# Reading a Kinase Surface: A Nanobody Workshop

Two neighbouring phenylalanines stand on an exposed loop of this target, a kinase sequence from Fictibacillus that may be one domain of a larger protein. Such greasy aromatic rings offer a binder something to pack against, while the helix beside them is studded with charged side chains. The binder is a nanobody, a single antibody domain that reaches its target through three loops, CDR1 to CDR3.

Target sequence: MTEHKKLVLASYKTGQYIGEAEDERNQMVLFKVLAVVSHPWQGDLHNPKQADVPFFQERRALSYGERTWVPIHTIKEYGEKPPEYKESLRTALSNYINKLKEDNSDWAKRSLECLYQLEKDYKFD

Starting binder sequence: QVQLQESGGGLVQPGGSLRLSCAASGFTGSIEAMGWFRQAPGKEREFVAASQLRTGKTNYADSVKGRFTISTDNAKNTVYLQMNSLNSGDTAVYYCAANIVRRVGEGGARYTTYWGQGTQVTVSS

The phenylalanines are the target's Phe55 and Phe56. Residues are counted straight along each chain, not by an antibody scheme, and both chains have an Arg110, so watch whose is meant. At the start, the binder's Ala50, Ala97 and Asn99 pack on Phe55, while Glu32, Lys57, Arg103 and Arg110 form salt bridges with oppositely charged target residues.

The structures are modelled, and each verdict on binding is computed from how a structure prediction model rates the interface; nothing here is measured. Whether any of these designs really binds is unknown. In each round, edits are made to the parent, the best design so far. Try to guess each answer before reading it.

## 1. Gly108 to Leu

What happens when Gly108, in the binder's CDR3, becomes leucine?

Prediction: the edit scores far below the parent, which stays in place. Gly108 only grazes the target's Glu113, Tyr116 and Gln117; Leu108 has equally slight contact with Gln117 and Lys120. Nearby, Gly105 loses its backbone hydrogen bond to Lys120, and Glu106 loses its packing and salt bridge with that same lysine. A likely reason is that a greasy side chain cannot replace the polar contacts lost around Lys120.

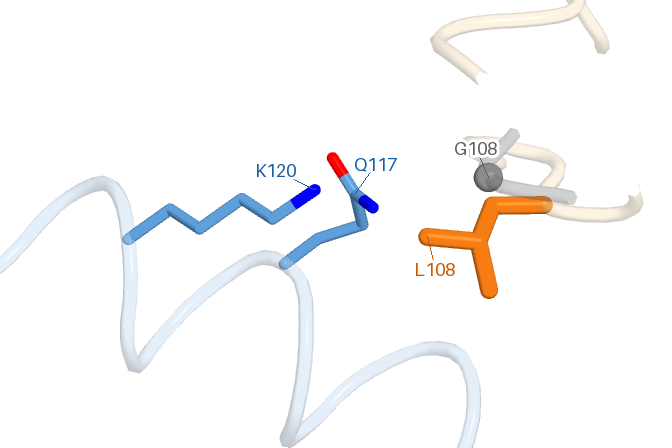
Gly108 to Leu, with the old side chain gray, the new one orange and the target's Gln117 and Lys120 blue; the old binder is laid onto the new pose. The close-ups each come from a single predicted structure, whose polar contacts are dashed; only those that persist from model to model count as bonds in the text.

## 2. Ala50 to Leu

Ala50 sits in CDR2. Does a larger greasy residue, leucine, serve there?

Prediction: far below the parent, so alanine stays. Ala50 packs on the target's Pro54 and Phe55, and with Leu50 the model no longer settles on a reliable placement for the binder. Both residues are hydrophobic, so size is the likelier problem: the extra bulk may not fit against this loop.

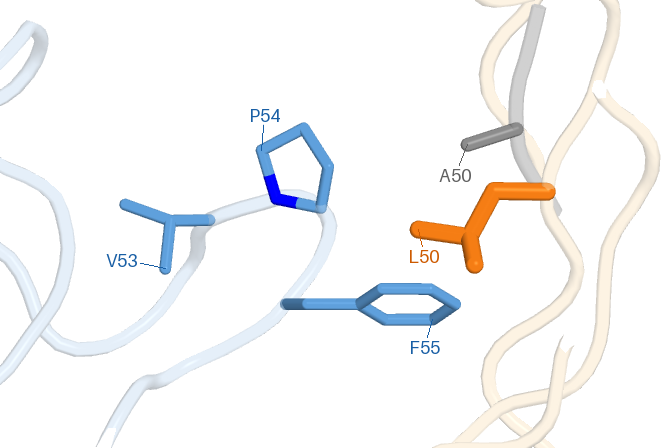
Ala50 to Leu, beside the target's Val53, Pro54 and Phe55.

## 3. Arg103 to Glu

What if Arg103 in CDR3 swaps its positive charge for the negative charge of glutamate?

Prediction: this edit scores far below the parent and is not kept. Arg103 forms a salt bridge with the target's Glu113. Glu103 would bring a negative charge towards another one, and repulsion probably explains the fall, though the model gives no dependable pose in which to inspect it.

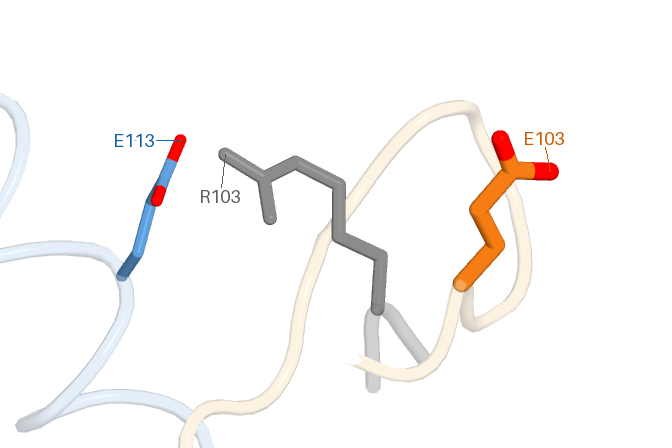
Arg103 to Glu, with the target's Glu113.

## 4. Gly108 to His

Back to Gly108, still glycine in the parent. What does histidine do there?

Prediction: level with the parent, which is therefore retained. His108 packs on the target's Tyr116 and Lys120 and hydrogen-bonds to Lys120. In exchange, Gly105 loses its backbone bond to Lys120, and Glu106 loses its packing and salt bridge there. The new polar contact plausibly offsets the old ones.

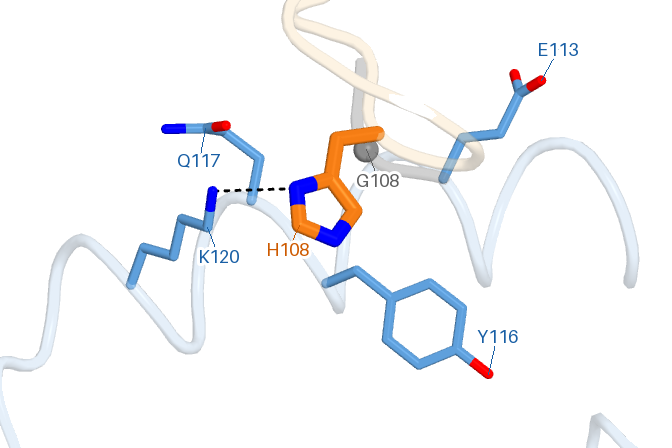
Gly108 to His, with the target's Glu113, Tyr116, Gln117 and Lys120.

## 5. Gly108 to Ser

And if the same glycine becomes serine, which is small and polar?

Prediction: the edit scores above the parent, and Ser108 is carried forward. It packs on the target's Tyr116 and Gln117 and hydrogen-bonds to Lys120. There are costs: Asn99 loses its bond to the backbone of Phe56, Gly105 its backbone bond to Lys120, and Glu106 its packing on Lys120. Serine perhaps suits the spot by adding polarity with little bulk.

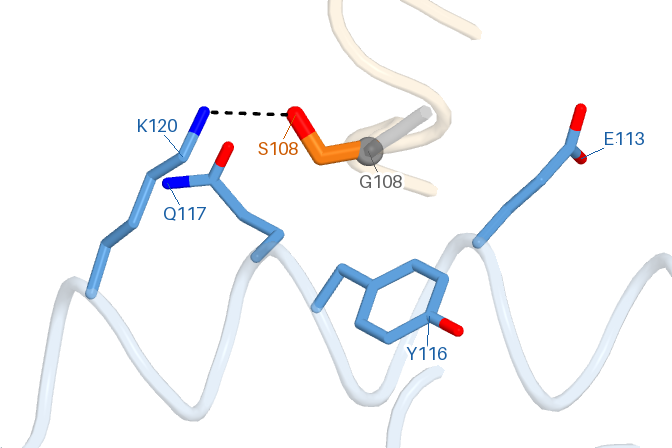
Gly108 to Ser, with the target's Glu113, Tyr116, Gln117 and Lys120.

## 6. Glu106 to Asp

Aspartate keeps glutamate's charge on a shorter side chain. What does that do at position 106 in CDR3?

Prediction: far below the parent, and Glu106 remains. In the parent it merely brushes the target's Tyr116, whereas Asp106 gains a salt bridge with Lys120. Yet Arg103 loses its salt bridge with Glu113, and Ser108 no longer packs on Tyr116 or Gln117. The new charge pair seems not to repay those losses; why so small a change causes them is not clear from the contacts.

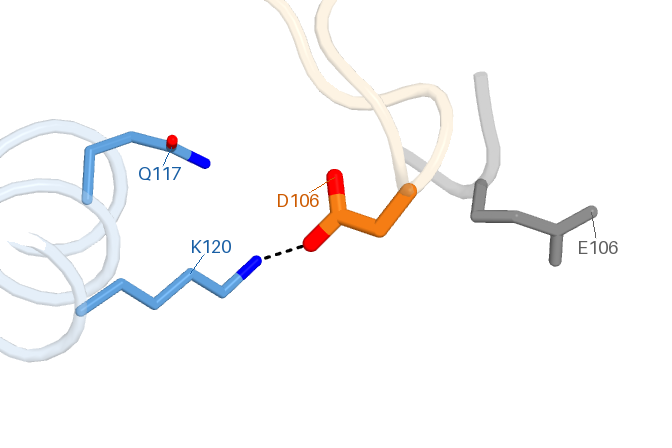
Glu106 to Asp, with the target's Gln117 and Lys120 and the old binder laid onto the new pose.

## 7. Asn99 to Tyr

Does a large aromatic residue at position 99 in CDR3 suit a site rich in phenylalanine?

Prediction: no, the edit scores far below the parent and is dropped. Tyr99 still packs on the target's Phe55, as Asn99 does, and adds a hydrogen bond to the target's Arg110. But the whole binder shifts: Gln52 loses both its bond to Asp52 and its packing on Pro54, and Arg103 loses its salt bridge with Glu113. Tyrosine's bulk may be what displaces the binder.

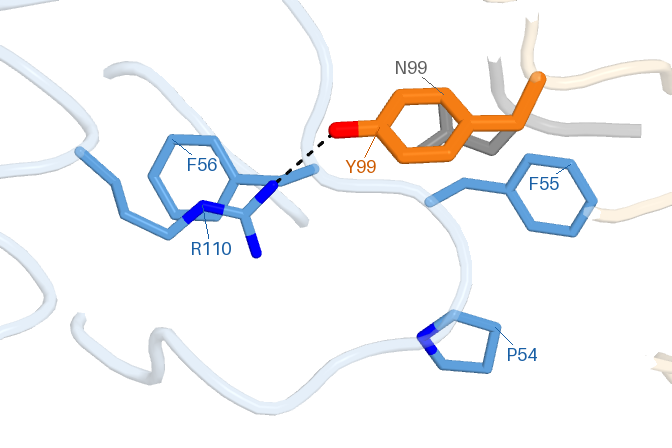
Asn99 to Tyr, with the target's Pro54, Phe55, Phe56 and Arg110.

## 8. Gly107 to Glu

Next to Ser108 lies Gly107. What follows when it becomes glutamate?

Prediction: Glu107 scores above the parent and joins the design. Gly107 makes only glancing contact with the target's Leu112, Glu113 and Tyr116, while Glu107 packs on Tyr116. Elsewhere, Asn99 regains its bond to the backbone of Phe56, Val104 packs on Gln117, and the backbone of Tyr111 bonds to Glu58. The likely benefit is a side chain long enough to cover Tyr116, where glycine has none.

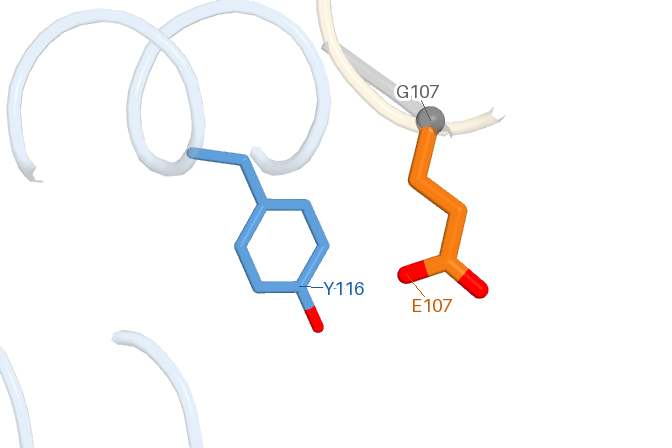
Gly107 to Glu, with the target's Tyr116.

## 9. Tyr111 to Arg

Can a long, charged arginine stand in for Tyr111 in CDR3?

Prediction: far below the parent, so tyrosine stays. Tyr111 packs on the target's Phe56, Arg110 and Cys114, hydrogen-bonds to Arg110 and Glu113, and bonds to Glu58 through its backbone. Arg111 keeps the packing on Arg110 and gains a salt bridge with Glu113, but loses the rest. Ala33 now packs on Phe55, while Thr113 stops doing so. Like charge beside the target's Arg110, together with the lost aromatic ring, probably outweighs the new salt bridge.

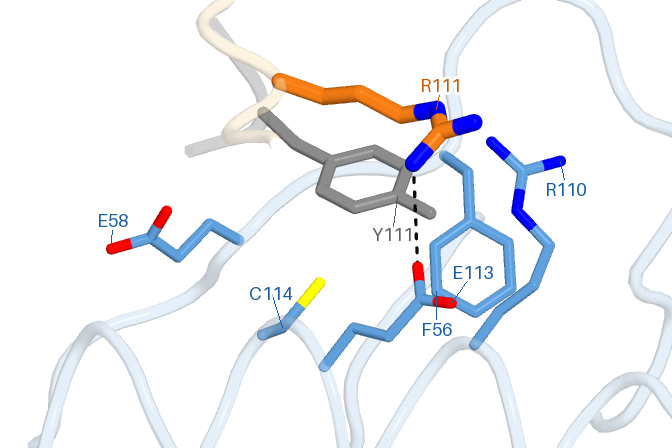
Tyr111 to Arg, with the target's Phe56, Glu58, Arg110, Glu113 and Cys114.

## 10. Val101 to Ile and Tyr111 to Asn

Two CDR3 edits arrive together: Val101 to Ile, and Tyr111 to Asn. What is their joint effect?

Prediction: the pair scores far below the parent, and neither edit is kept. Val101 only skims the target's Arg110, whereas Tyr111 has the broad set of contacts seen in the last round. The variant has no trustworthy pose. Losing the aromatic ring is the more suspect change, but the two effects are not separated.

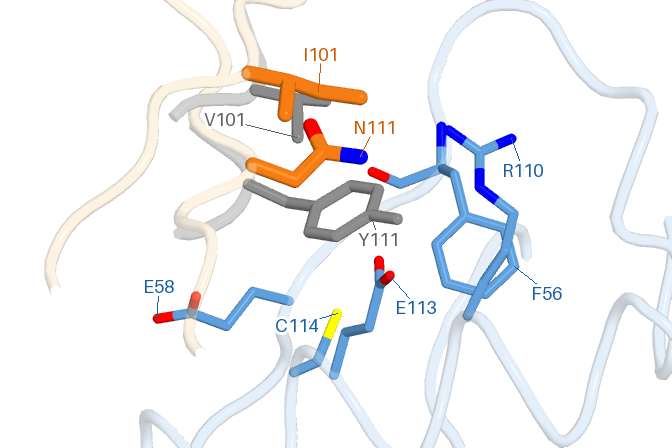
Val101 to Ile and Tyr111 to Asn, laid onto the earlier design's pose, with the target's Phe56, Glu58, Arg110, Glu113 and Cys114.

## 11. Asn99 to Pro and Arg103 to Trp

What if CDR3 takes both Asn99 to Pro and Arg103 to Trp?

Prediction: far below the parent, which is unchanged. Asn99 packs on the target's Phe55 and bonds to the backbones of Pro54 and Phe56; proline's side chain cannot hydrogen-bond. Arg103 has its salt bridge with Glu113, which uncharged tryptophan cannot form. Either loss could matter, and with no firm pose the blame cannot be divided.

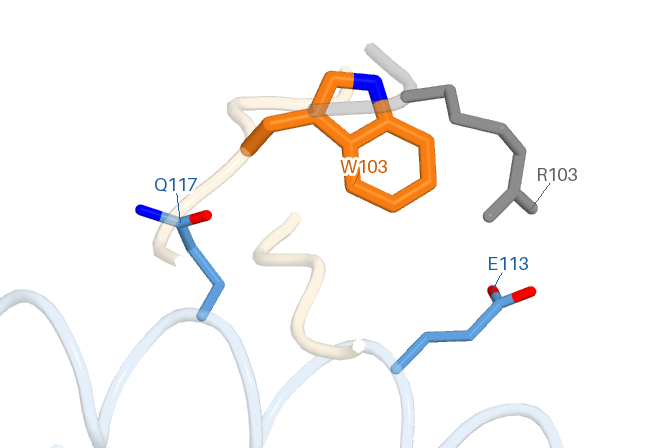
Arg103 to Trp, laid onto the earlier design's pose, with the target's Glu113 and Gln117.

## 12. Ala33 to Trp and Gln52 to Val

One edit falls in CDR1, Ala33 to Trp, and one in CDR2, Gln52 to Val. How do they fare together?

Prediction: this pair also lands far below the parent and is set aside. Ala33 packs on the target's Pro54; Gln52 packs there too and hydrogen-bonds to Asp52. Tryptophan adds much bulk and valine gives up the hydrogen bond, so both are plausible culprits. The model finds no convincing pose to tell them apart.

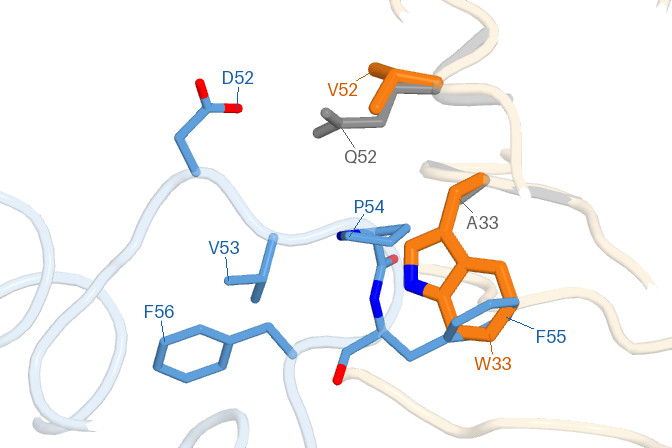
Ala33 to Trp and Gln52 to Val, laid onto the earlier design's pose, with the target's Asp52, Val53, Pro54, Phe55 and Phe56.

## 13. Asn99 to Leu and Gly105 to Thr

In CDR3, Asn99 becomes leucine while Gly105 becomes threonine. Which way does the design move?

Prediction: it scores above the parent, and both edits are carried forward. Asn99's bonds to the backbones of the target's Pro54 and Phe56 disappear, but Leu99 packs on both Phe55 and Phe56. Gly105 has no steady contact, and Thr105 just touches Lys120. Thr113 trades its packing on Phe55 for a hydrogen bond to Gln57. A greasy side chain facing two phenylalanines is a reasonable explanation, though the share owed to each edit is unknown.

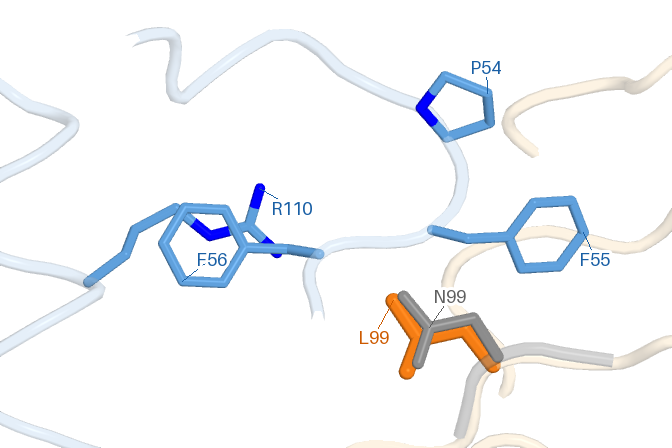
Asn99 to Leu, with the target's Pro54, Phe55, Phe56 and Arg110.

## 14. Glu32 to Thr

Glu32 lies in CDR1. Is polar but uncharged threonine enough there?

Prediction: it is not; the edit scores far below the parent and glutamate stays. Glu32 forms a salt bridge with the target's Arg110, which threonine, having no charge, cannot do. That loss is the probable cause, although the variant's pose is too uncertain to show what replaces it.

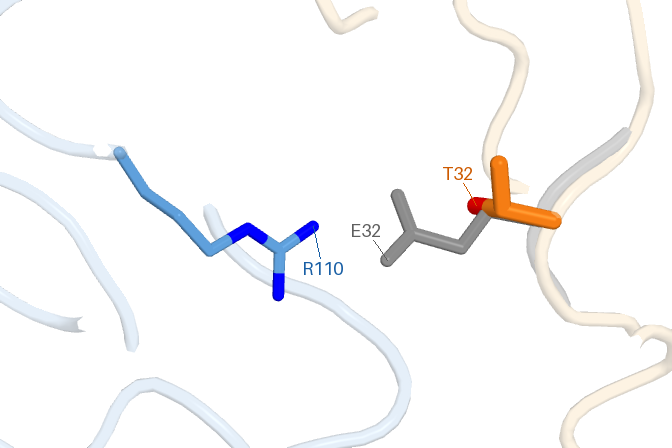
Glu32 to Thr, laid onto the earlier design's pose, with the target's Arg110.

## 15. Leu99 to Pro and Ser108 to Gly

What if Leu99 becomes proline while Ser108 returns to glycine?

Prediction: far below the parent, so Leu99 and Ser108 both remain. Leu99 packs on the target's Phe55 and Phe56, and Ser108 on Tyr116 and Gln117. Glycine gives up its side-chain packing, and proline is a smaller, stiffer residue than leucine. No reliable pose emerges, and the edits cannot be judged singly.

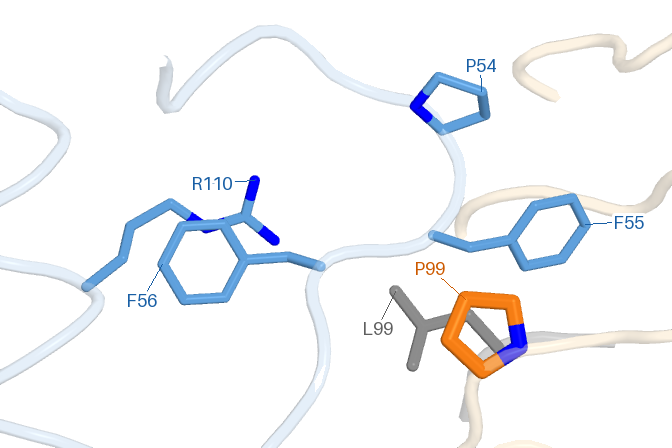
Leu99 to Pro, laid onto the earlier design's pose, with the target's Pro54, Phe55, Phe56 and Arg110.

## 16. Ser108 to Tyr and Arg110 to Asp

Now CDR3 receives Ser108 to Tyr and Arg110 to Asp. What does the pair do?

Prediction: it scores far below the parent and is rejected. The binder's Arg110 packs on the target's Glu58 and Gln117 and forms salt bridges with Glu58 and Asp121; aspartate would set a negative charge against two others. Tyrosine is also much larger than the serine that packs on Tyr116 and Gln117. Charge reversal is a strong suspect, but without a clear pose or a single-edit test it remains one.

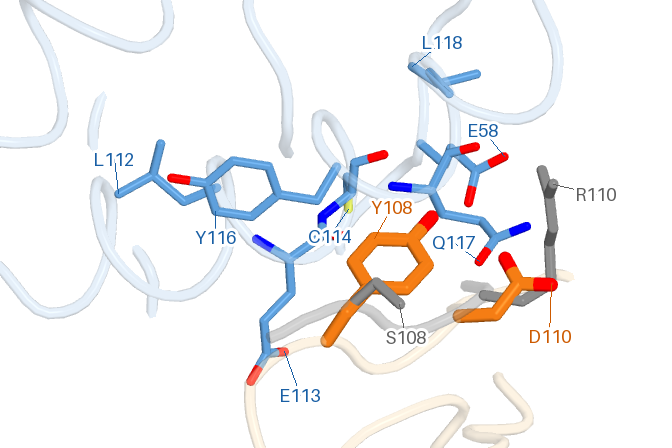
Ser108 to Tyr and Arg110 to Asp, laid onto the earlier design's pose, with the target's Glu58, Leu112, Glu113, Cys114, Tyr116, Gln117 and Leu118.

## 17. Glu107 to Arg

Finally, does the sign of the charge matter at position 107, where glutamate becomes arginine?

Prediction: hardly at all, since the edit scores level with the parent, and Glu107 is kept. Both side chains pack on the target's Tyr116, and with Arg107 the binder's Lys57 also packs on Asp52. Reach across the tyrosine ring appears to count for more here than charge.

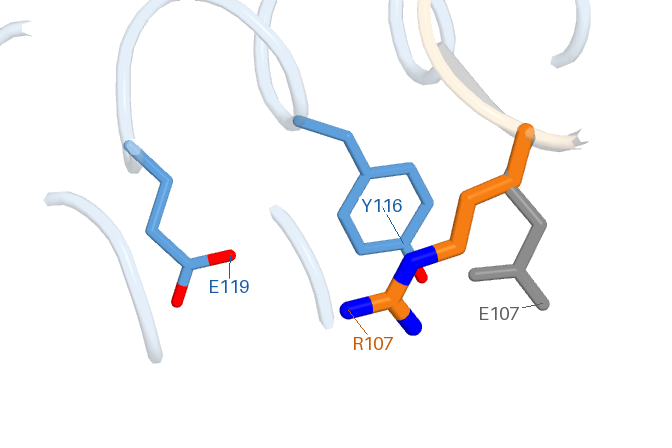
Glu107 to Arg, with the target's Tyr116 and Glu119.

## The design that emerges

The best design overall is the parent left standing after round 17. It carries Leu99, Thr105, Glu107 and Ser108, and is predicted to score far above the starting binder, with a confidently modelled interface.

Final binder sequence: QVQLQESGGGLVQPGGSLRLSCAASGFTGSIEAMGWFRQAPGKEREFVAASQLRTGKTNYADSVKGRFTISTDNAKNTVYLQMNSLNSGDTAVYYCAALIVRRVTEESARYTTYWGQGTQVTVSS

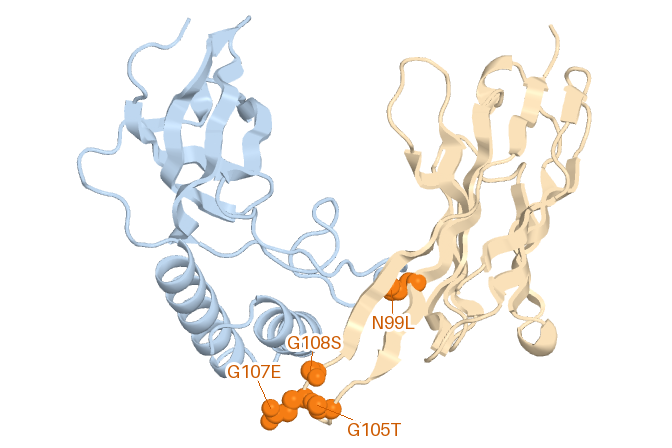
The whole final complex, target pale blue and binder pale orange, with the side chains that differ from the start as orange spheres.

## What this target wants from a binder

The predictions favor a compact, greasy contact with the phenylalanine loop, framed by well-matched charges. At position 50, small alanine is preferred to leucine against Pro54 and Phe55. At 99, leucine is the best residue seen, although it arrived together with Thr105; tyrosine alone does badly, and proline fails in both pairs that include it.

Charge must match its partner. Glu32 faces the target's Arg110, and Arg103 faces Glu113; losing the first charge or reversing the second is costly. The binder's Arg110, between Glu58 and Asp121, probably follows the same rule, but was tested only alongside another edit. Tyr111 should stay aromatic as far as the evidence goes: arginine fails alone, and asparagine fails in company.

Near Tyr116, position 107 wants a long side chain of either charge. Position 108 favors small, polar serine; histidine merely matches glycine, and leucine is poor. Serine's early bond to Lys120 is absent from the final interface, so its packing on Tyr116 and Gln117 may be the more lasting benefit. At 106, keep glutamate rather than aspartate, even though the contacts do not fully explain why.

Avoid, then, bulk against the Pro54 and Phe55 loop, mismatched charge along the helix, and trust in any single new contact: several edits gain a bond or salt bridge and still score far below the parent.